# Minibinder design against a BolA/IbaG family protein

The target is a BolA/IbaG family iron-sulfur metabolism protein from Bdellovibrionales.

Target sequence: MPENKNLFPEITDLGYNACSMTAEEMEKRLKATYPQSTVAVIDSRGDQHHFEIRIKAPELETKTLIERHQEIMSVFDKELKSGEIHALSIKTL

Starting binder sequence: GNVWVTYLDEDYPDYFYVMLDGRPYYVRLRGDRLRFLVPQRVSRRTRRRVRRYVLEFRRRMAQ

Computed backbone of the complex, before any changes:
């Protein structure tokens, strides 16, 4: 029987409580960040932790490979620090 | 673990990024020479760890 969330606050502390990130949610965030972009995100291992990002955006076309990578990584900085995302493979076009 | 190594972009196989202890490091490896690509302070211990992980990754990918 599921408990009231207030009865077992320790369960949240004992379990890993980070919500899994999804490819769809990542696409929405990238499209919001780069409204003129074309974005595809793939859960490359089916584990909701390793994702491939393919993105073409005018804001990125004048930037170096490292600048593009750093900028896209920064969109997911919270999830990378929390462990929801373990790694990103990023291909910019 | 707290380490992840991959190519920065598969079309540029000399370039790697390393997530180590929640921080990304960007490096270029040509032969056995490793260079850090972003101006930041990187301790001698961290440089040795990043080098080891990148060389191990390259060895696995060569199989």
């Amino acid at each position: 029987m599921p408990e009231n969330k207030n009865l077992f606050p320790e369960i949240t502390d004992l379990g890993y409580n980070a919500c899994s990130m999804t490819a769809e949610e990542m696409e929405k965030r990238l499209k919001a960040t780069y409204p003129q972009s074309t974005v595809a995100v793939i859960d490359s291992r089916g584990d909701q932790h390793h994702f491939e990002i393919r993105i073409k955006a005018p804001e990125l076309e004048t930037k170096t490979l490292i600048e593009r990578h750093q900028e896209i990584m920064s969109v997911f900085d919270k999830e990378l620090k929390s462990g929801e995302i373990h790694a990103l493979s990023i291909k910019t076009l | 673990g707290n380490v992840w190594v991959t190519y920065l972009d598969e079309d540029y196989p000399d370039y790697f990024y390393v997530m180590l202890d929640g921080r990304p490091y960007y490096v270029r490896l040509r032969g056995d020479r490793l260079r850090f690509l972003v101006p930041q302070r990187v301790s001698r211990r961290t440089r040795r760890r990043v080098r080891r992980y990148v060389l191990e990754f390259r060895r696995r990918m060569a199989q």

All structures and binding effects described here are computer predictions, not measurements.

## 1. Binder positions 2 and 4

With Asn2 to Glu and Trp4 to Tyr, the binder is predicted to be comparable to the parent, meaning the best design so far, here the starting one. In a loop, Glu2 forms hydrogen bonds to target His50 and His86, where Asn2 has no steady contact. On the first strand, Tyr4 keeps the tryptophan's contact with target Ala87 but gives up target Arg45 and His50. The salt bridge from binder Asp9 to target Lys91 also disappears. Gains and losses may cancel, and neither mutation is kept.

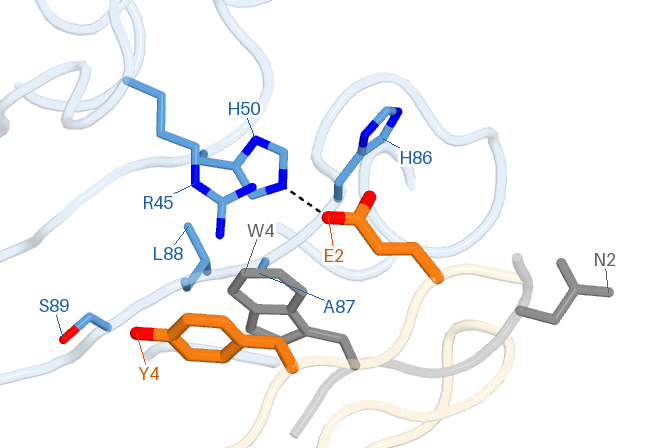
Trp4 to Tyr and Asn2 to Glu near target Arg45, His50, His86 and Ala87, with old side chains gray, new ones orange and target residues blue. Throughout, dashed lines are the polar contacts of just the one model drawn; the discussion ignores those that don't recur across predictions.

## 2. Binder positions 8, 10 and 26

Leu8 to Val, Glu10 to Phe and Tyr26 to Trp together reduce predicted binding, and the variant cannot be placed reliably on the target. In the parent, loop residue Leu8 rests against target Leu65 and His69, while Tyr26, on the third strand, lies against target His69 and Gln70 and hydrogen-bonds to the histidine. Valine has less reach, and tryptophan is bulkier and lacks the hydroxyl, so either could spoil the fit. Glu10 has no steady contact to lose. The parent stays.

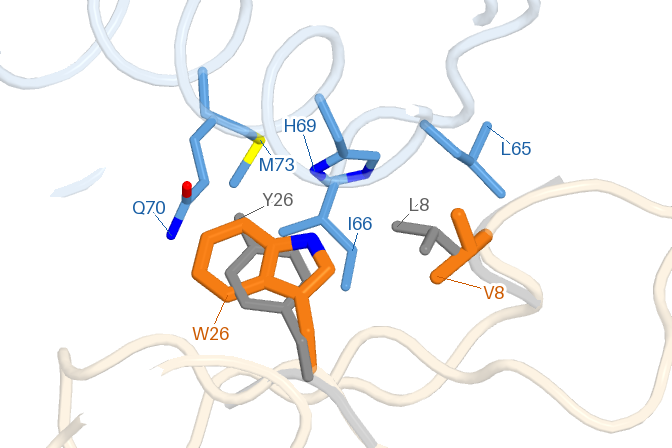
Leu8 to Val and Tyr26 to Trp, laid onto the parent's pose beside target Leu65, His69 and Gln70.

## 3. Binder positions 4, 10 and 26

After Trp4 to Thr, Glu10 to Trp and Tyr26 to Gln, the binder is expected to hold the target far more loosely than the parent does. No dependable binding mode emerges. Threonine is probably too small to cover target Arg45, His50 and Ala87 as Trp4 does. Glutamine can hydrogen-bond but offers target His69 no ring. The effect of exposing a tryptophan at position 10 cannot be separated from these losses, and all three are dropped.

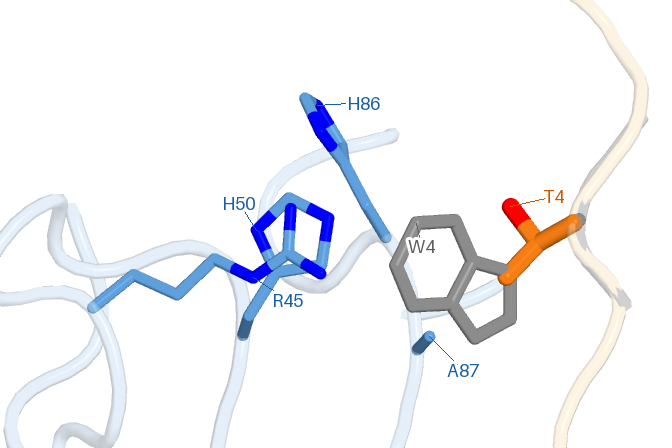
Trp4 to Thr, laid onto the parent's pose near target Arg45, His50, His86 and Ala87.

## 4. Binder positions 4 and 6

Judged against the parent, the variant with Trp4 to Tyr and Thr6 to Asp has a firmer predicted hold. Tyr4 again retains only the contact with target Ala87. Further along the first strand, Thr6 merely brushes target Ser89, whereas Asp6 hydrogen-bonds to it, a natural pairing of carboxylate and hydroxyl. Since the tyrosine brings no net gain in step 1, the aspartate is the likelier contributor, though it is not tested alone. Both mutations enter the new parent.

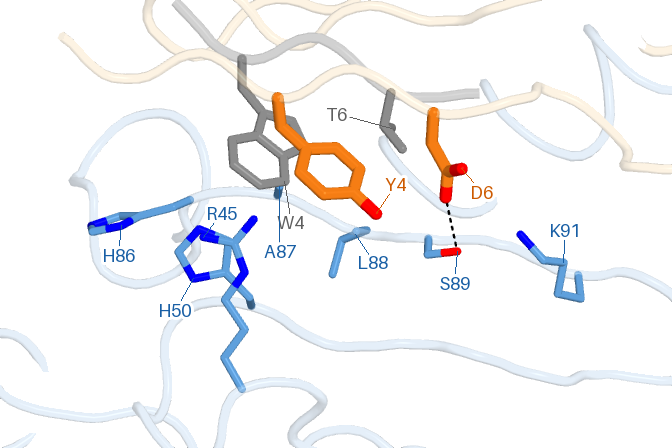
Trp4 to Tyr and Thr6 to Asp, with target residues including Ala87, Leu88 and Ser89.

## 5. Binder positions 8 and 17

Modelled with the target, the variant carrying Leu8 to Gln and Tyr17 to Ala seems a much weaker binder, with no trustworthy placement. Glutamine puts a polar amide where Leu8 meets target Leu65 and His69. On the second strand, alanine removes a ring that lies against target His69 and Leu88, along with hydrogen bonds to the backbone of target Leu88 and Ser89. Stripping nonpolar surface from around the histidine plausibly explains the result. The parent is unchanged.

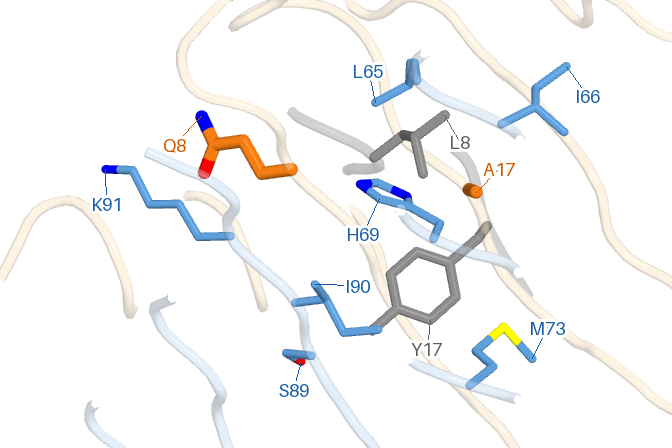
Leu8 to Gln and Tyr17 to Ala near target Leu65, His69, Met73 and Ser89.

## 6. Binder positions 8 and 19

With Leu8 to Ile and Met19 to Arg, the predicted association improves. Ile8 preserves the nonpolar contact with target Leu65 and His69, although a backbone hydrogen bond to His69 goes. On the second strand, Met19 touches target Met73, while the long, positively charged Arg19 forms a salt bridge with target Asp77. Binder Tyr4 also gains a hydrogen bond to the backbone of target Leu88 as binder Tyr17 loses its own. The charge pair is an appealing explanation, but the mutations share the credit, and both carry forward.

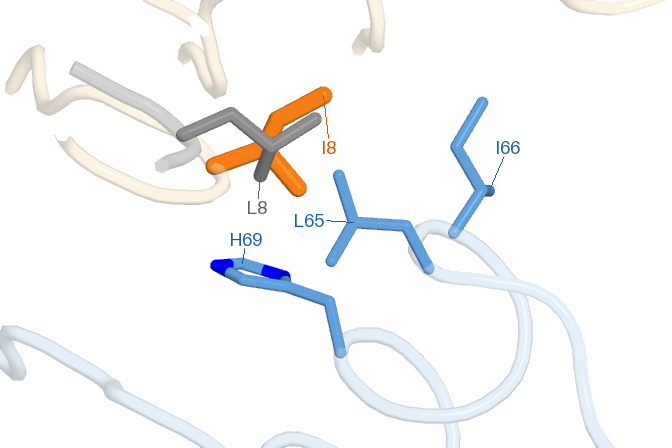
Leu8 to Ile beside target Leu65, Ile66 and His69.

## 7. Binder positions 6 and 19

The binder with Asp6 to Ser and Arg19 to Met is a weaker predicted hit than the parent. The shorter Ser6 loses the hydrogen bond to target Ser89. Met19 cannot form the salt bridge with target Asp77 and only grazes target Met73 and Leu80. The hydrogen bond to the target's Leu88 backbone passes from binder Tyr4 back to Tyr17. The result supports the value of these polar contacts without showing which matters most, so Asp6 and Arg19 stay.

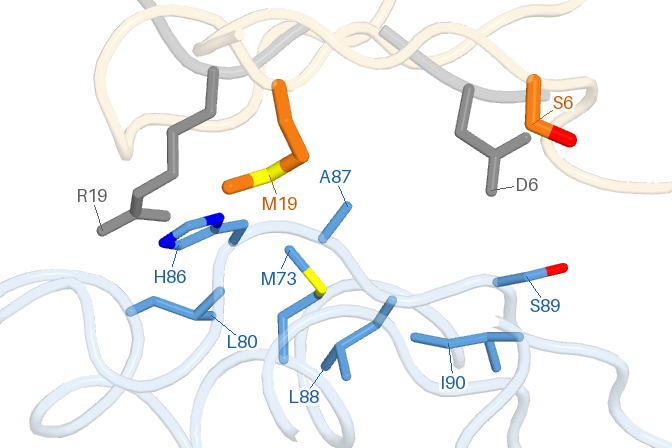
Arg19 to Met and Asp6 to Ser, with target residues including Met73, Leu80 and Ser89.

## 8. Binder positions 8 and 12

Ile8 to Gln with Tyr12 to Phe sharply reduces predicted binding and leaves the binder's position uncertain. Both loop residues touch target Leu65 in the parent, and Ile8 also meets target His69. Phenylalanine keeps the ring at position 12, whereas glutamine brings a polar group to a greasy surface. That makes Gln8 the stronger suspect, as it also appears in step 5. Neither mutation is retained.

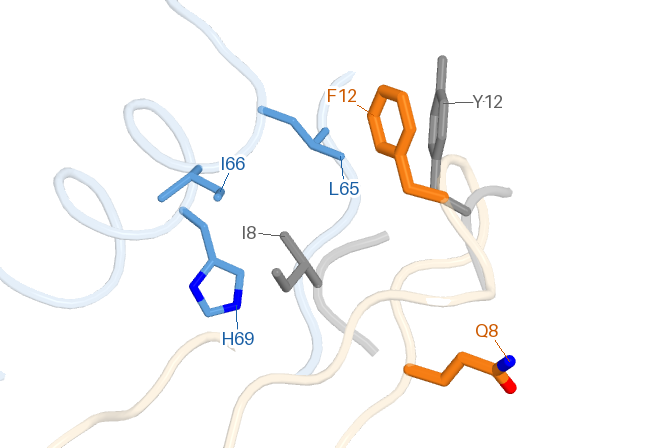
Ile8 to Gln and Tyr12 to Phe, laid onto the parent's pose near target Leu65, Ile66 and His69.

## 9. Binder positions 12, 17 and 55

After Tyr12 to Phe, Tyr17 to Phe and Leu55 to Lys, the binder is predicted to hold the target much more tightly. The contacts hardly explain so large a change. Phe12 still meets target Leu65, Phe17 still meets target His69 and Met73, and helix position 55 has no steady target contact before or after. Binder Tyr4 does gain a contact with target His86.

Removing the hydroxyls may make the rings cheaper to bury, and lysine may suit the helix better, but neither idea is isolated. All three mutations join the parent. The presence of Phe12 here points further toward Gln8 as the problem in step 8.

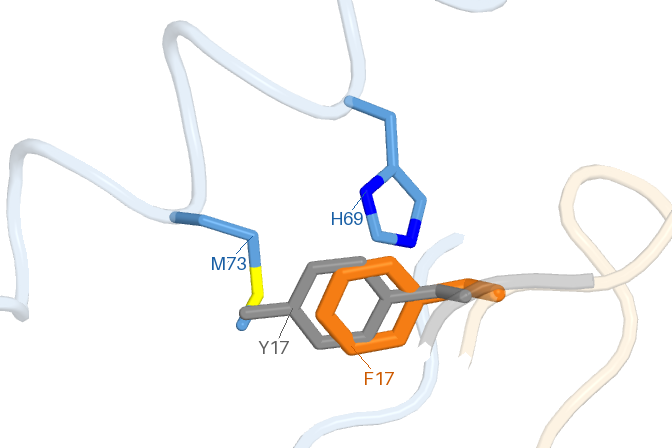
Tyr17 to Phe beside target His69 and Met73.

## 10. Binder positions 38 and 50

Relative to the parent, Val38 to Ile with Val50 to Ile gives a looser predicted hold. Loop position 38 only skims target Ile66 and Gln70 with either side chain, and helix position 50 makes no steady target contact. Binder Arg19, which in the current parent leans on target Leu80 instead of pairing with Asp77, loses that contact. The added bulk may shift the binder slightly, though the contacts give no direct cause. Both valines stay.

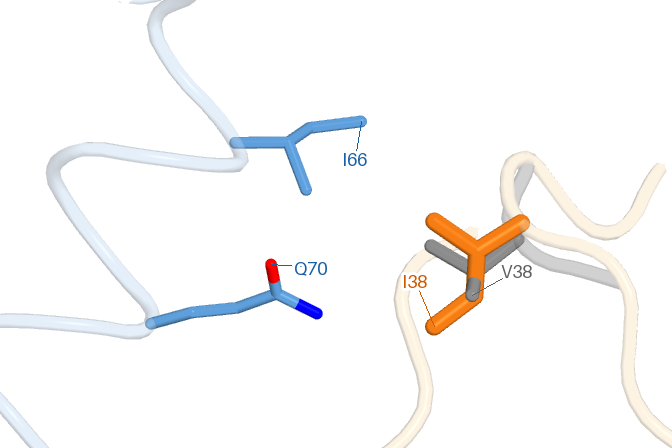
Val38 to Ile near target Ile66 and Gln70.

## 11. Binder positions 12, 19 and 37

The variant with Phe12 to Tyr, Arg19 to His and Leu37 to Asn appears a far weaker binder in the model, which finds no convincing arrangement for it. Histidine lacks the reach that takes Arg19 to target Leu80. Asparagine makes polar the loop position where Leu37 meets target Ile66. Tyrosine at position 12, beside target Leu65, is compatible with a defined complex in earlier parents, so the other mutations more likely account for the uncertain placement. None is kept.

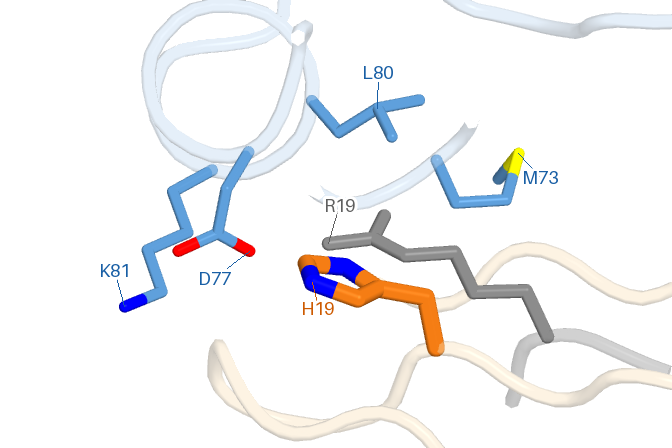
Arg19 to His near target Met73, Asp77, Leu80 and Lys81.

## 12. Binder positions 8 and 19

With Ile8 to Asn and Arg19 to Ile, the predicted association deteriorates greatly, and the binding mode is unresolved. Asparagine, like glutamine before it, is probably a poor partner for target Leu65. Isoleucine could suit target Leu80 chemically, but it is much shorter than arginine and may not reach. The parent stands.

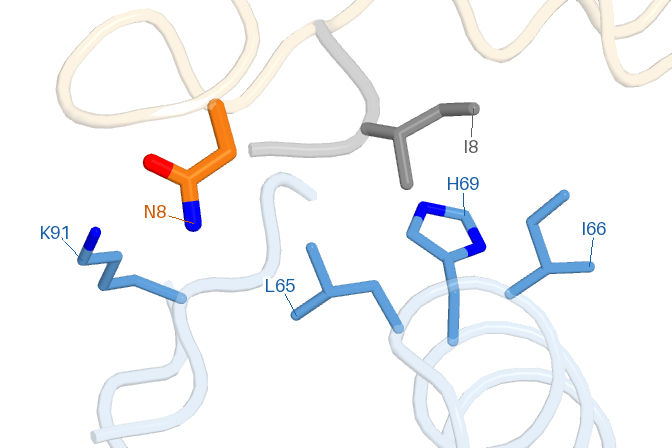
Ile8 to Asn, laid onto the parent's pose near target Leu65, Ile66, His69 and Lys91.

## 13. Binder positions 4, 8 and 9

Tyr4 to Glu, Ile8 to Val and Asp9 to Tyr make a much weaker predicted hit, with no reliable placement. Glutamate removes the ring that covers target His86 and Ala87 and may forfeit the hydrogen bond to the target's Leu88 backbone. Valine trims the side chain facing target Leu65 and His69. Tyrosine cannot replace the salt bridge from loop residue Asp9 to target Lys91. Any of these could be responsible, and all are discarded.

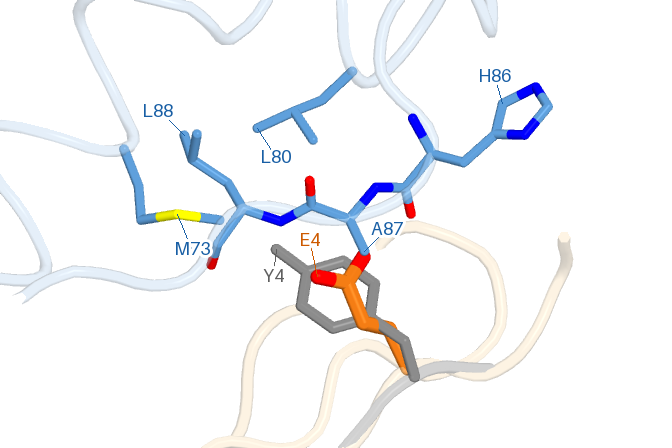
Tyr4 to Glu, laid onto the parent's pose near target His86, Ala87 and Leu88.

## 14. Binder positions 2, 4 and 19

Asn2 to Gly, Tyr4 to Phe and Arg19 to Met strongly reduce predicted binding. Position 2 has no steady target contact either way. Phe4 lies against target His86, Ala87 and Leu88 but, lacking a hydroxyl, loses the hydrogen bond to the Leu88 backbone. Met19 trades the arginine's contact with target Leu80 for a glancing touch there and at target Met73. Both losses could contribute, and the parent is retained.

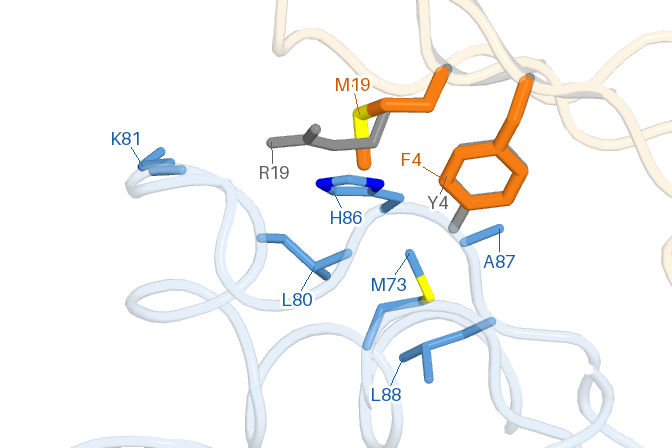
Tyr4 to Phe and Arg19 to Met, with target residues including Met73, Leu80, His86 and Leu88.

## 15. Binder positions 19 and 26

After Arg19 to Asp and Tyr26 to Leu, the binder is expected to hold on far more loosely, and where it sits is unclear. Aspartate shortens the side chain that meets target Leu80 and brings a negative charge that target Asp77 may repel. Leucine removes both the ring that spans target Ile66, His69 and Gln70 and the hydrogen bond to His69. Neither mutation is adopted.

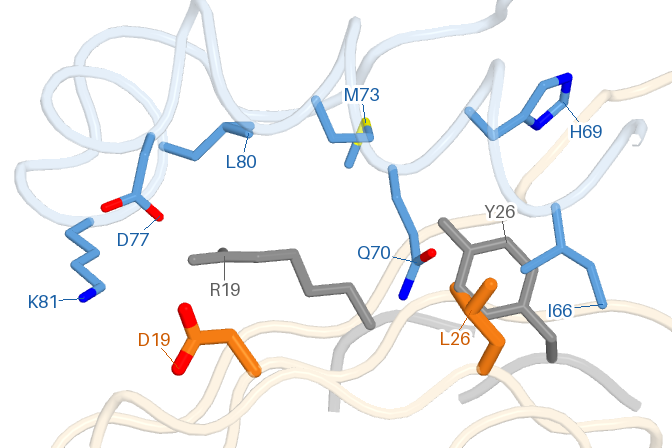
Tyr26 to Leu and Arg19 to Asp, with target residues including His69, Gln70, Asp77 and Leu80.

## 16. Binder positions 4, 37 and 38

Against the parent, the variant with Tyr4 to Phe, Leu37 to Val and Val38 to Ala has a looser predicted hold. Phe4 meets target Ala87 and Leu88 but gives up target His86 and, again, the backbone hydrogen bond. Val37 still reaches target Ile66, while Ala38 keeps only a faint contact with target Gln70. The echo of step 14 suggests that the Tyr4 hydroxyl is useful, although the smaller loop residues may also count. The parent remains.

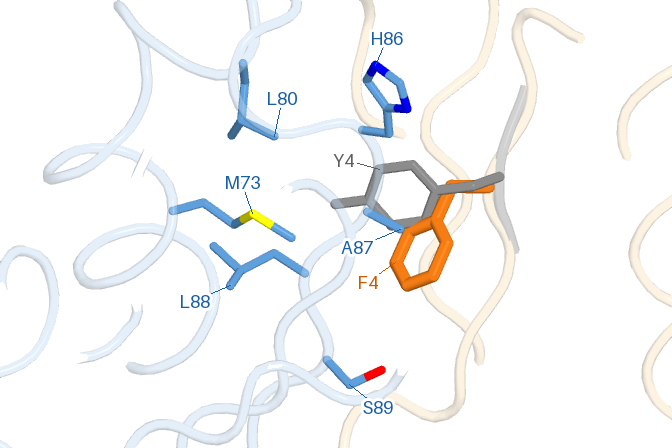
Tyr4 to Phe, with target residues including His86, Ala87, Leu88 and Ser89.

## The best design

The best design comes from step 9. It is predicted to bind far better than the starting design, with a confidently modelled interface. It carries Trp4 to Tyr, Thr6 to Asp, Leu8 to Ile, Tyr12 to Phe, Tyr17 to Phe, Met19 to Arg and Leu55 to Lys.

Final binder sequence: GNVYVDYIDEDFPDYFFVRLDGRPYYVRLRGDRLRFLVPQRVSRRTRRRVRRYVKEFRRRMAQ

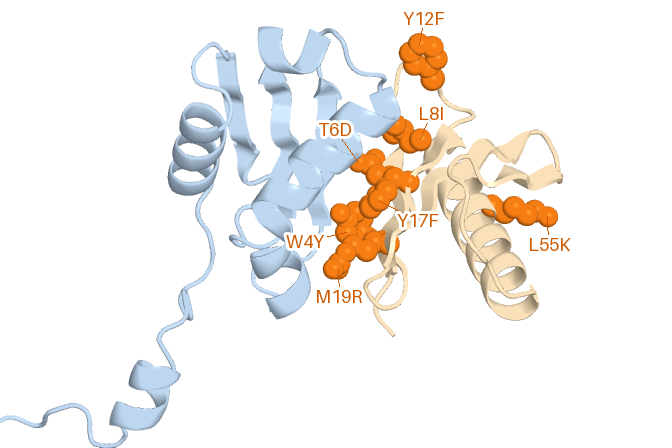
The whole final complex, with the target pale blue, the binder pale orange and the side chains that differ from the start as orange spheres.

## What the target wants from a binder

The predictions favor nonpolar and aromatic cover for the target's helical surface at Leu65, Ile66, His69 and Met73. Binder Ile8, Phe12, Phe17 and Leu37 provide it, and Tyr26 adds both a ring and a hydrogen bond to target His69.

Along the target's strand, they favor well-placed polar groups: binder Tyr4 bonding to the Leu88 backbone, Asp6 to Ser89, and Asp9 and Asp11 pairing with Lys91. Binder position 19 does best with arginine, whose long side chain can reach target Asp77 or Leu80, though only the Leu80 contact appears in the final model.

The predictions argue against smaller or polar residues at binder position 8, replacing Arg19 or Tyr26, and removing the ring at position 17. Tyrosine hydroxyls need judging site by site, since the best design sheds them at positions 12 and 17 but keeps them where they bond, at 4 and 26. Every step combines mutations, so these preferences are inferred from patterns across variants.